# Nanobody variants against a STAS domain-containing protein

The target is a STAS domain-containing protein, and the binder is a nanobody.

Target sequence: MSEHALERINGVSWPPPSDHAHLYAGAGLLLVELRGDIDLAAVLHVHPWLDSVAALPARLYIVDLRPTTFIDSNGLGMVLRFRERVGRADMDFGLLCTRHTHRLLRAHGAWDVLSPAATLGEVLAGRRRRSAR

Starting nanobody, numbered sequentially along the chain: QVQLQESGGGLVQPGGSLRLSCAASGDISSFHILGWYRQSPGKQRELVATIFRDGSTSHVYSVKGRFTISRENAKNAWYLQMNSLKPEDTGVYYCHAFKSFSNQSWGQGTQVTVSS

Structure prediction before any mutation:
Amino acid sequence: MSEHALERINGVSWPPPSDHAHLYAGAGLLLVELRGDIDLAAVLHVHPWLDSVAALPARLYIVDLRPTTFIDSNGLGMVLRFRERVGRADMDFGLLCTRHTHRLLRAHGAWDVLSPAATLGEVLAGRRRRSAR
Amino acid sequence: QVQLQESGGGLVQPGGSLRLSCAASGDISSFHILGWYRQSPGKQRELVATIFRDGSTSHVYSVKGRFTISRENAKNAWYLQMNSLKPEDTGVYYCHAFKSFSNQSWGQGTQVTVSS
């Protein structure tokens, strides 16, 4: 399944997440795209919106950090809380990021927990290997 | 906004079957997620099953193999076939349709009671 199969979910939750977050859906997936500077100011708007996303049902929740220009420990904390919320038994989580985020993930010991990948295909391939076992 | 109405709930013995229906007042083909939720007394509303716009489905572990969600876009409806019912399945079942955060709807709920 390619990223072209995902459709943007339009409309505004309450409270609105500003331009920092967009939601895409398809094939039982929900992809949260985080954009721009994800610091404490952004977290104040995005965190409640992520709670609304976590209430939506999906087989796999993906957080996409590739469009971020900056993310700090507040932003990472928000992603970790979202993973915990959607990561009940049987729910899957994936993270997409570029190399610019790798240092932060390693510094906070989050690499293994979030298992970052560079592409949607890599996230899906990792899930298939785990499911086949 | 579409309006949703559940039907098909009732009293059934353990091991029995029920089929819930959710009828929508308008077109459902453009909705990204259609679902069934349930709420047991004293508990929070919980997800039971979903069906996405492309037909892909998901069921929570406790109902997997026993419940099946399906949809009929031509009838603006979706269903929950519930087999091998257990007392712990007792609760109010709600249908939910999601097009966007500003365009989603809940039904009023239908009672399902599984008791001998």

Everything below is computed: a structure prediction model supplies both the structures and the rankings, and no laboratory assay has tested them.

## CDR1, beside the contact surface

The first variant carries the mutation phenylalanine 31 to tyrosine, in CDR1 of the nanobody. It ranks about level with the starting design, so the starting design remains the best design so far. Phe31 has no lasting contact with the target, and neither does Tyr31. The added hydroxyl group therefore finds nothing on the target to work with, which probably explains why the ranking hardly moves.

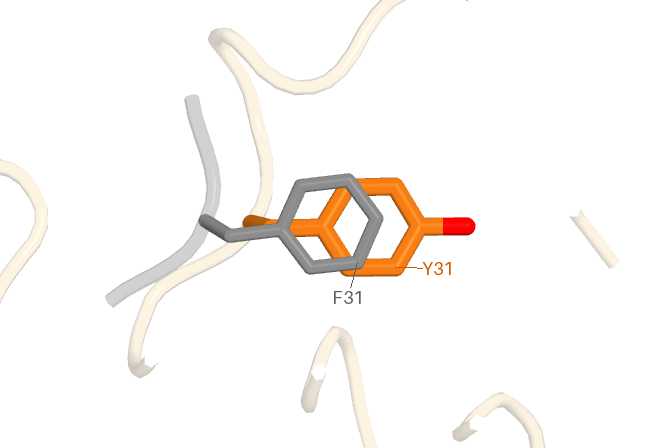
Close-up of phenylalanine 31 to tyrosine, with the old side chain in gray and the new one in orange; no target residue, which would be blue, is close enough to be drawn. These views use one predicted model apiece and draw its polar contacts as dashes; the description keeps to bonds found in a majority of the models.

## CDR2 over the target's glycine segment

The next variant tests phenylalanine 52 to histidine, in CDR2. The mutation is expected to hurt badly: the variant ranks far lower, and the starting design is kept. In that design, the binder's Phe52 lies against the target's Gly26 and Gly28. With His52, the model no longer settles on a reliable placement, so there are no new contacts to interpret. Histidine is aromatic too, but it is smaller and more polar than phenylalanine, and this may suit it less to the same surface.

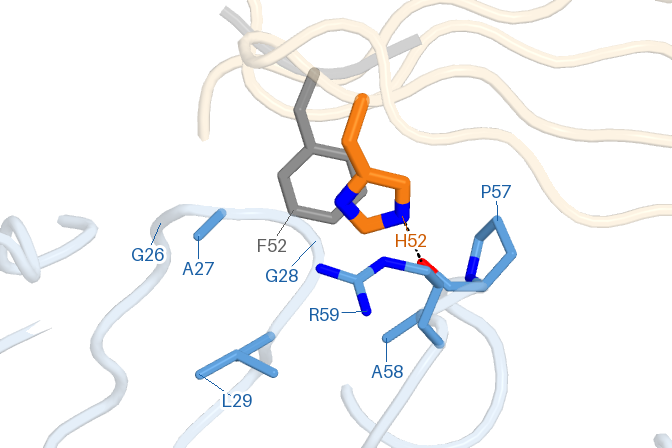
Close-up of phenylalanine 52 to histidine, with target residues Gly26, Ala27, Gly28, Leu29, Pro57, Ala58 and Arg59.

Also in CDR2, serine 56 to threonine gives a variant that is predicted to bind better, and it becomes the best design so far. The contacts do not explain why. Ser56 touches the target's Ala27, and its side chain hydrogen-bonds to the backbone of Gly28. Thr56 keeps the contact with Ala27, but that hydrogen bond is no longer seen. Threonine adds a methyl group while keeping the hydroxyl, so a little extra nonpolar surface near Ala27 may help, though this is only a guess.

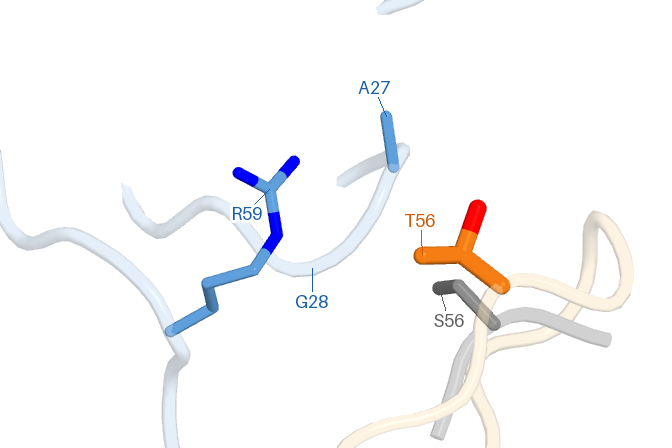
Close-up of serine 56 to threonine, with target residues Ala27, Gly28 and Arg59.

## CDR3 against the target's hydrophobic patch

Attention moves to CDR3 with phenylalanine 101 to glutamine. Predicted affinity decreases sharply, and the design with Thr56 stays the best so far. Phe101 has the broadest set of contacts in the interface, meeting the target's Ser13, Leu23, Trp49, Ser52, Val53 and Leu56. Gln101 keeps only Trp49. Most of that surface is nonpolar, so a polar side chain is likely a poor replacement for a large aromatic one.

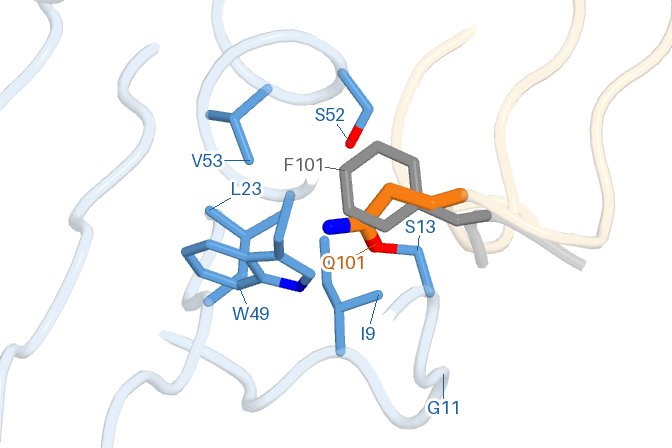
Close-up of phenylalanine 101 to glutamine, with target residues Ile9, Gly11, Ser13, Leu23, Trp49, Ser52 and Val53.

A second variant at this position, phenylalanine 101 to isoleucine, also ranks far lower and is not carried forward. Isoleucine is hydrophobic, but it reaches only the target's Ser52 and Val53, giving up Ser13, Leu23, Trp49 and Leu56. Hydrophobic character alone does not seem to be enough here. The smaller side chain probably leaves too much of the patch uncovered.

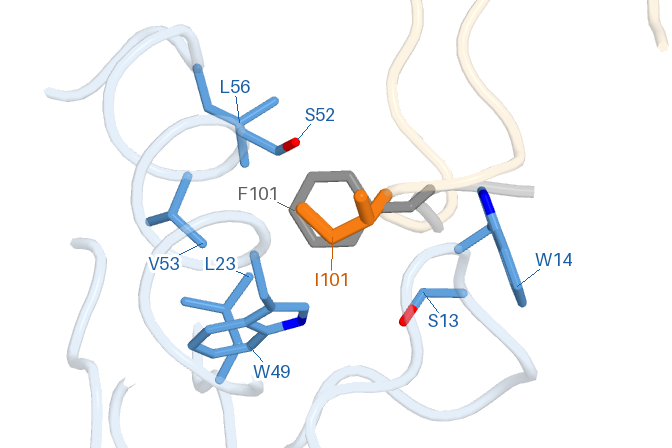
Close-up of phenylalanine 101 to isoleucine, with target residues Ser13, Trp14, Leu23, Trp49, Ser52, Val53 and Leu56.

One residue earlier in CDR3, the mutation is serine 100 to lysine. The modelled interaction gets much weaker, and the best design so far is unchanged. Ser100 makes only marginal contact with the target's Ile9 and Asn10. Once Lys100 takes its place, the model gives no dependable binding arrangement. Lysine is much longer than serine and carries a positive charge, and either property could be hard to accommodate at this spot.

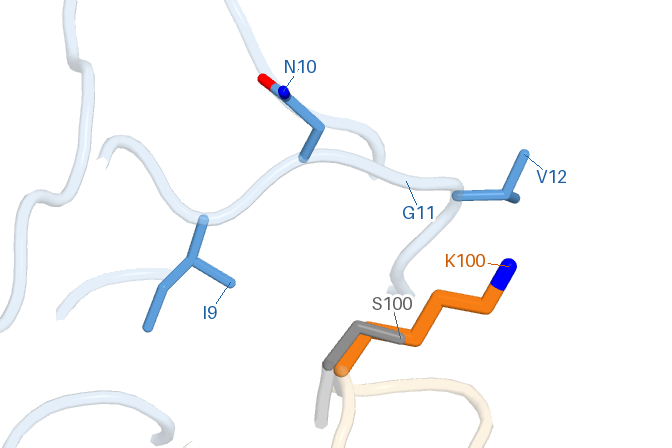
Close-up of serine 100 to lysine, with target residues Ile9, Asn10, Gly11 and Val12.

## CDR2 and the middle of CDR3

The following variant combines two mutations, phenylalanine 52 to tyrosine in CDR2 and serine 100 to asparagine in CDR3. Together they are expected to help, and the variant becomes the best design so far. Phe52 touches the target's Gly26, Gly28 and Leu29. Tyr52 is modelled against Gly28 alone, but its side chain gains a hydrogen bond to the backbone of the target's Pro57. At the other site, Asn100 rests against the target's Asn10, where Ser100 made only slight contact. The binder's Ile33, itself unchanged, also picks up the target's Leu56. A polar group added at each site may contribute, but the two mutations arrive together, so the gain cannot be divided between them.

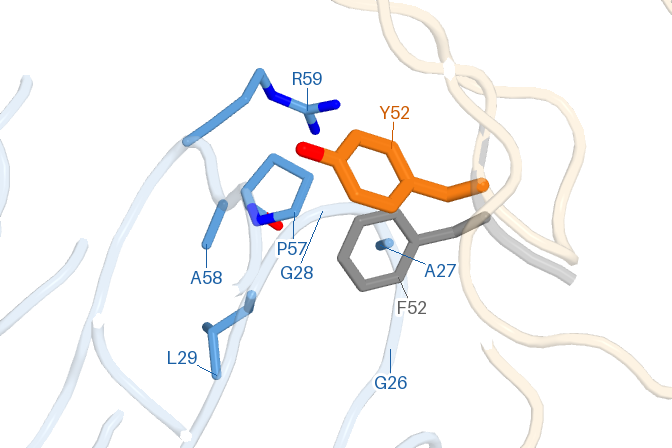
Close-up of phenylalanine 52 to tyrosine, with target residues Gly26, Ala27, Gly28, Leu29, Pro57, Ala58 and Arg59.

Next comes threonine 50 to tyrosine, at the start of CDR2. This variant ranks higher, and it is carried forward as the best design so far. Thr50 touches only the target's Pro57. Tyr50 covers both Pro57 and Ala58, and its side chain hydrogen-bonds to the backbone of Arg59. Nearby, the binder's Tyr52 now also meets the target's Gly26 and Ala27. There are losses as well: Ile33 no longer reaches Leu56, and the binder's Ser58 lets go of Arg59. The larger aromatic side chain, with a hydroxyl that can hydrogen-bond, plausibly more than repays them.

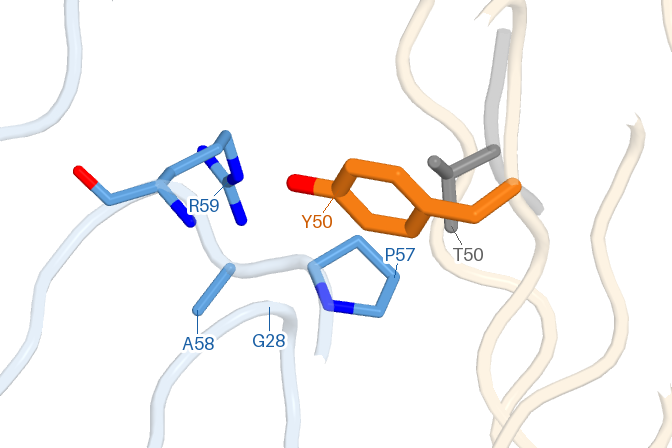
Close-up of threonine 50 to tyrosine, with target residues Gly28, Pro57, Ala58 and Arg59.

## The end of CDR3, at the target's Val12

Two CDR3 mutations are made together here, lysine 99 to isoleucine and serine 102 to phenylalanine. The pair is predicted to bind much worse, and the best design so far stands. Lys99 has only a faint contact with the target's Ile9, and Ile99 has no lasting one. Ser102 does more: its backbone and its side chain each hydrogen-bond to the backbone of the target's Val12. In the variant the nanobody sits differently on the target, and Phe102 only grazes Ser73 and Asn74. Losing the small polar serine may matter, but this pair alone cannot show which mutation does the damage.

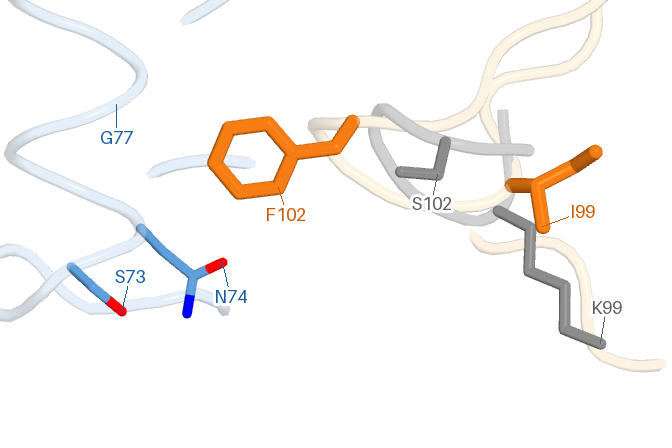
Close-up of serine 102 to phenylalanine and lysine 99 to isoleucine, with the old binder laid onto the new pose and target residues Ser73, Asn74 and Gly77.

## CDR2 from position 52 to position 54

Another pair combines tyrosine 52 to phenylalanine with aspartate 54 to threonine. The variant ranks far lower and is set aside. In the best design so far, Tyr52 lies along the target's Ala25, Gly26, Ala27, Gly28 and Leu29 and hydrogen-bonds through its side chain to the backbone of Pro57. Asp54 hydrogen-bonds through its side chain to the backbone of Ala27. With both residues changed, the model finds no trustworthy placement. Phenylalanine lacks the hydroxyl of tyrosine, and threonine lacks the negative charge of aspartate. Either loss could contribute, and the pair does not separate them.

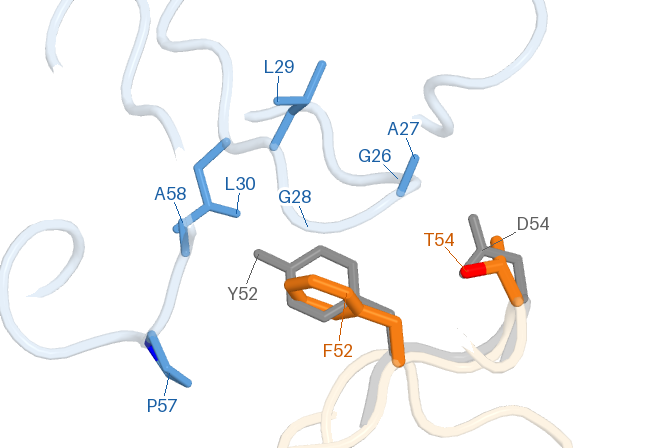
Close-up of tyrosine 52 to phenylalanine and aspartate 54 to threonine, laid onto the earlier design's pose, with target residues Gly26, Ala27, Gly28, Leu29, Leu30, Pro57 and Ala58.

Tyrosine 52 to methionine changes that position alone. It is expected to hurt greatly, and the best design so far keeps Tyr52. No reliable placement emerges with Met52, so the contacts along the glycine segment and the hydrogen bond to Pro57 cannot be counted on. Methionine is nonpolar and flexible, with neither an aromatic ring nor a hydroxyl, which probably makes it a poor stand-in for tyrosine.

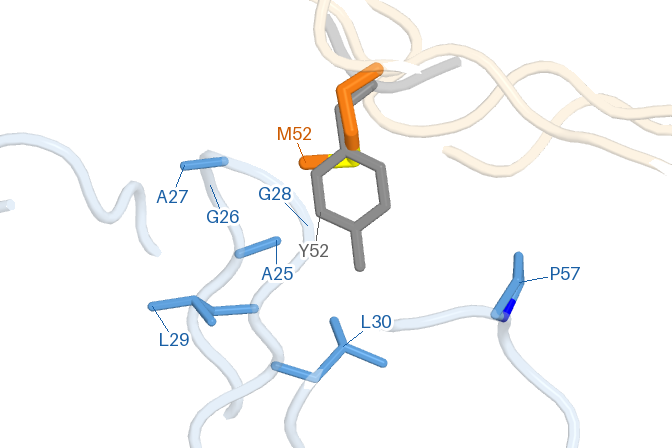
Close-up of tyrosine 52 to methionine, laid onto the earlier design's pose, with target residues Ala25, Gly26, Ala27, Gly28, Leu29, Leu30 and Pro57.

## Along CDR3, from Val12 to Ile9

Serine 102 to leucine tests position 102 by itself. Predicted affinity falls steeply, and the mutation is not kept. Ser102 has its two hydrogen bonds to the backbone of the target's Val12, whereas Leu102 has no lasting contact and the nanobody shifts to another pose. Leucine's side chain cannot hydrogen-bond and is bulkier than serine's, so it likely suits this place poorly. The result also shows that changing Ser102 can be harmful without any change at Lys99.

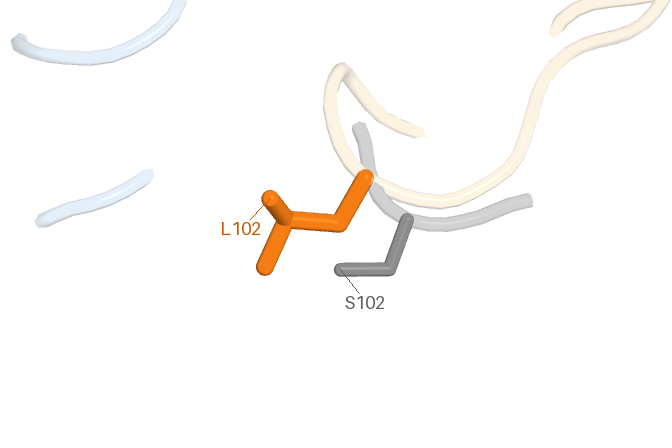
Close-up of serine 102 to leucine, with the old binder laid onto the new pose; no target residue is close enough to be drawn.

Asparagine 100 to lysine brings lysine back to position 100, now in the improved background. The modelled interaction again becomes much weaker, and Asn100 stays. Asn100 touches the target's Asn10 and hydrogen-bonds through its side chain to that residue's backbone. With Lys100 the model offers no dependable pose. As before, the length or charge of lysine may be the obstacle.

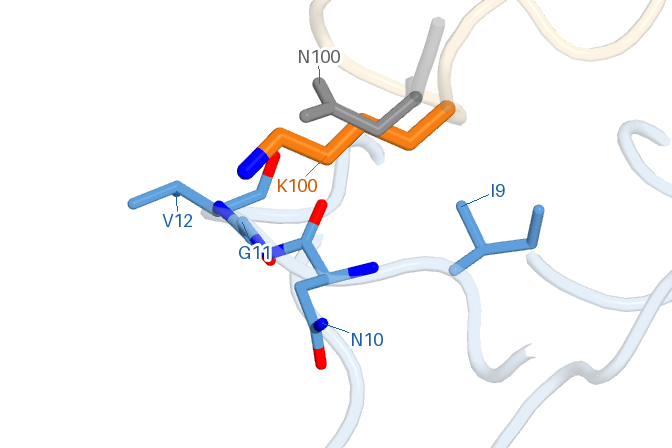
Close-up of asparagine 100 to lysine, laid onto the earlier design's pose, with target residues Ile9, Asn10, Gly11 and Val12.

Phenylalanine 101 to tyrosine is a modest change on paper, yet the variant ranks far lower and the best design so far is retained. The nanobody moves to a different pose, where Tyr101 touches the target's Val43, His47, Asn74, Gly77, Met78 and Arg81 and hydrogen-bonds to His47. None of Phe101's former contacts survive. The added hydroxyl may be unwelcome against the mostly nonpolar patch, even though the aromatic ring is kept.

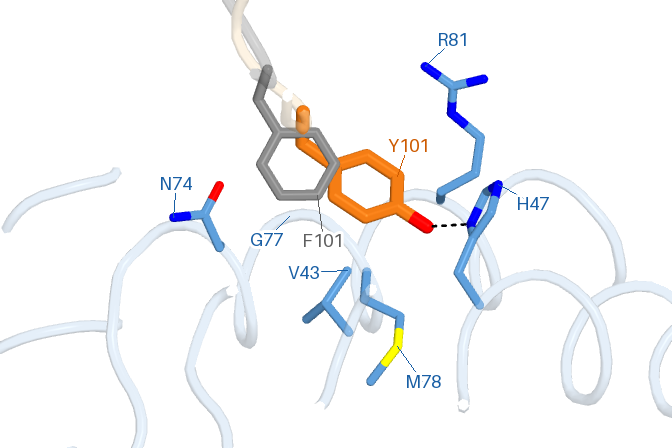
Close-up of phenylalanine 101 to tyrosine, with the old binder laid onto the new pose and target residues Val43, His47, Asn74, Gly77, Met78 and Arg81.

At phenylalanine 98 to isoleucine, the variant is predicted to bind far worse, and Phe98 is kept. Phe98 touches the target's Ile9 and Leu56, while Ile98 holds only Leu56. The neighbouring Asn100 also loses its hydrogen bond to the backbone of Asn10. Isoleucine is hydrophobic but smaller and not aromatic, so it probably covers too little here.

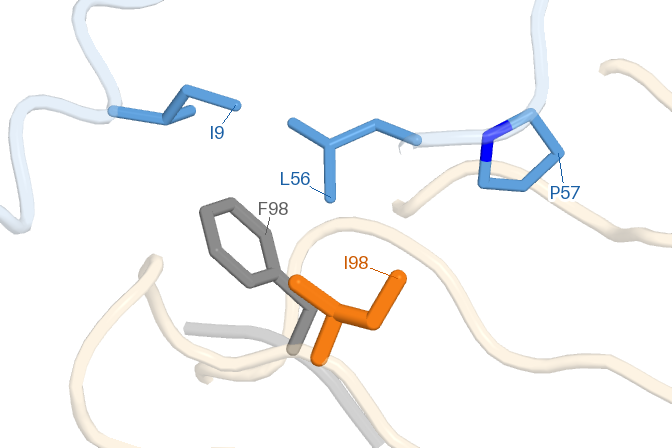
Close-up of phenylalanine 98 to isoleucine, with target residues Ile9, Leu56 and Pro57.

## The whole interface

The overall best design carries Tyr50, Tyr52, Thr56 and Asn100, and it ranks far higher than the starting nanobody.

Final nanobody sequence: QVQLQESGGGLVQPGGSLRLSCAASGDISSFHILGWYRQSPGKQRELVAYIYRDGTTSHVYSVKGRFTISRENAKNAWYLQMNSLKPEDTGVYYCHAFKNFSNQSWGQGTQVTVSS

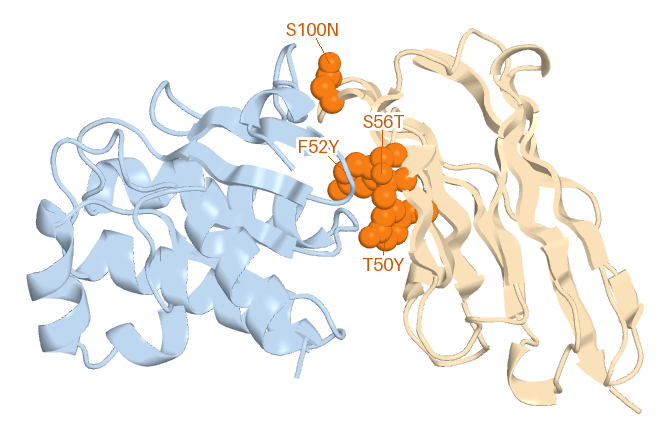
The whole final complex, with the target in pale blue, the binder in pale orange, and the side chains that differ from the start shown as orange spheres.

## What this target wants from a binder

The predictions favor a nanobody that covers the target's nonpolar surface with aromatic side chains and meets its exposed backbone with small or well-placed polar groups. Position 101 is the clearest case. It calls for phenylalanine, since glutamine, isoleucine and tyrosine all rank far lower there. Position 98 also favors phenylalanine over isoleucine.

In CDR2, tyrosine at position 50 is favored over threonine, and threonine at position 56 over serine, though the contacts leave the second preference unexplained. Tyrosine suits position 52, where histidine and methionine are best avoided. Its advantage over phenylalanine is less certain, because both comparisons include a second mutation. The same doubt covers Asp54, whose replacement was tried only alongside a change at position 52.

In CDR3, position 102 favors a small polar serine that can hydrogen-bond to the target's Val12, and leucine is a poor choice there. Position 100 should not be lysine. Asparagine looks suitable, but its own share of the gain is not isolated. The salt bridge between the binder's Arg53 and the target's Glu7 is present in the final model and seems sensible to keep, although no variant tests it.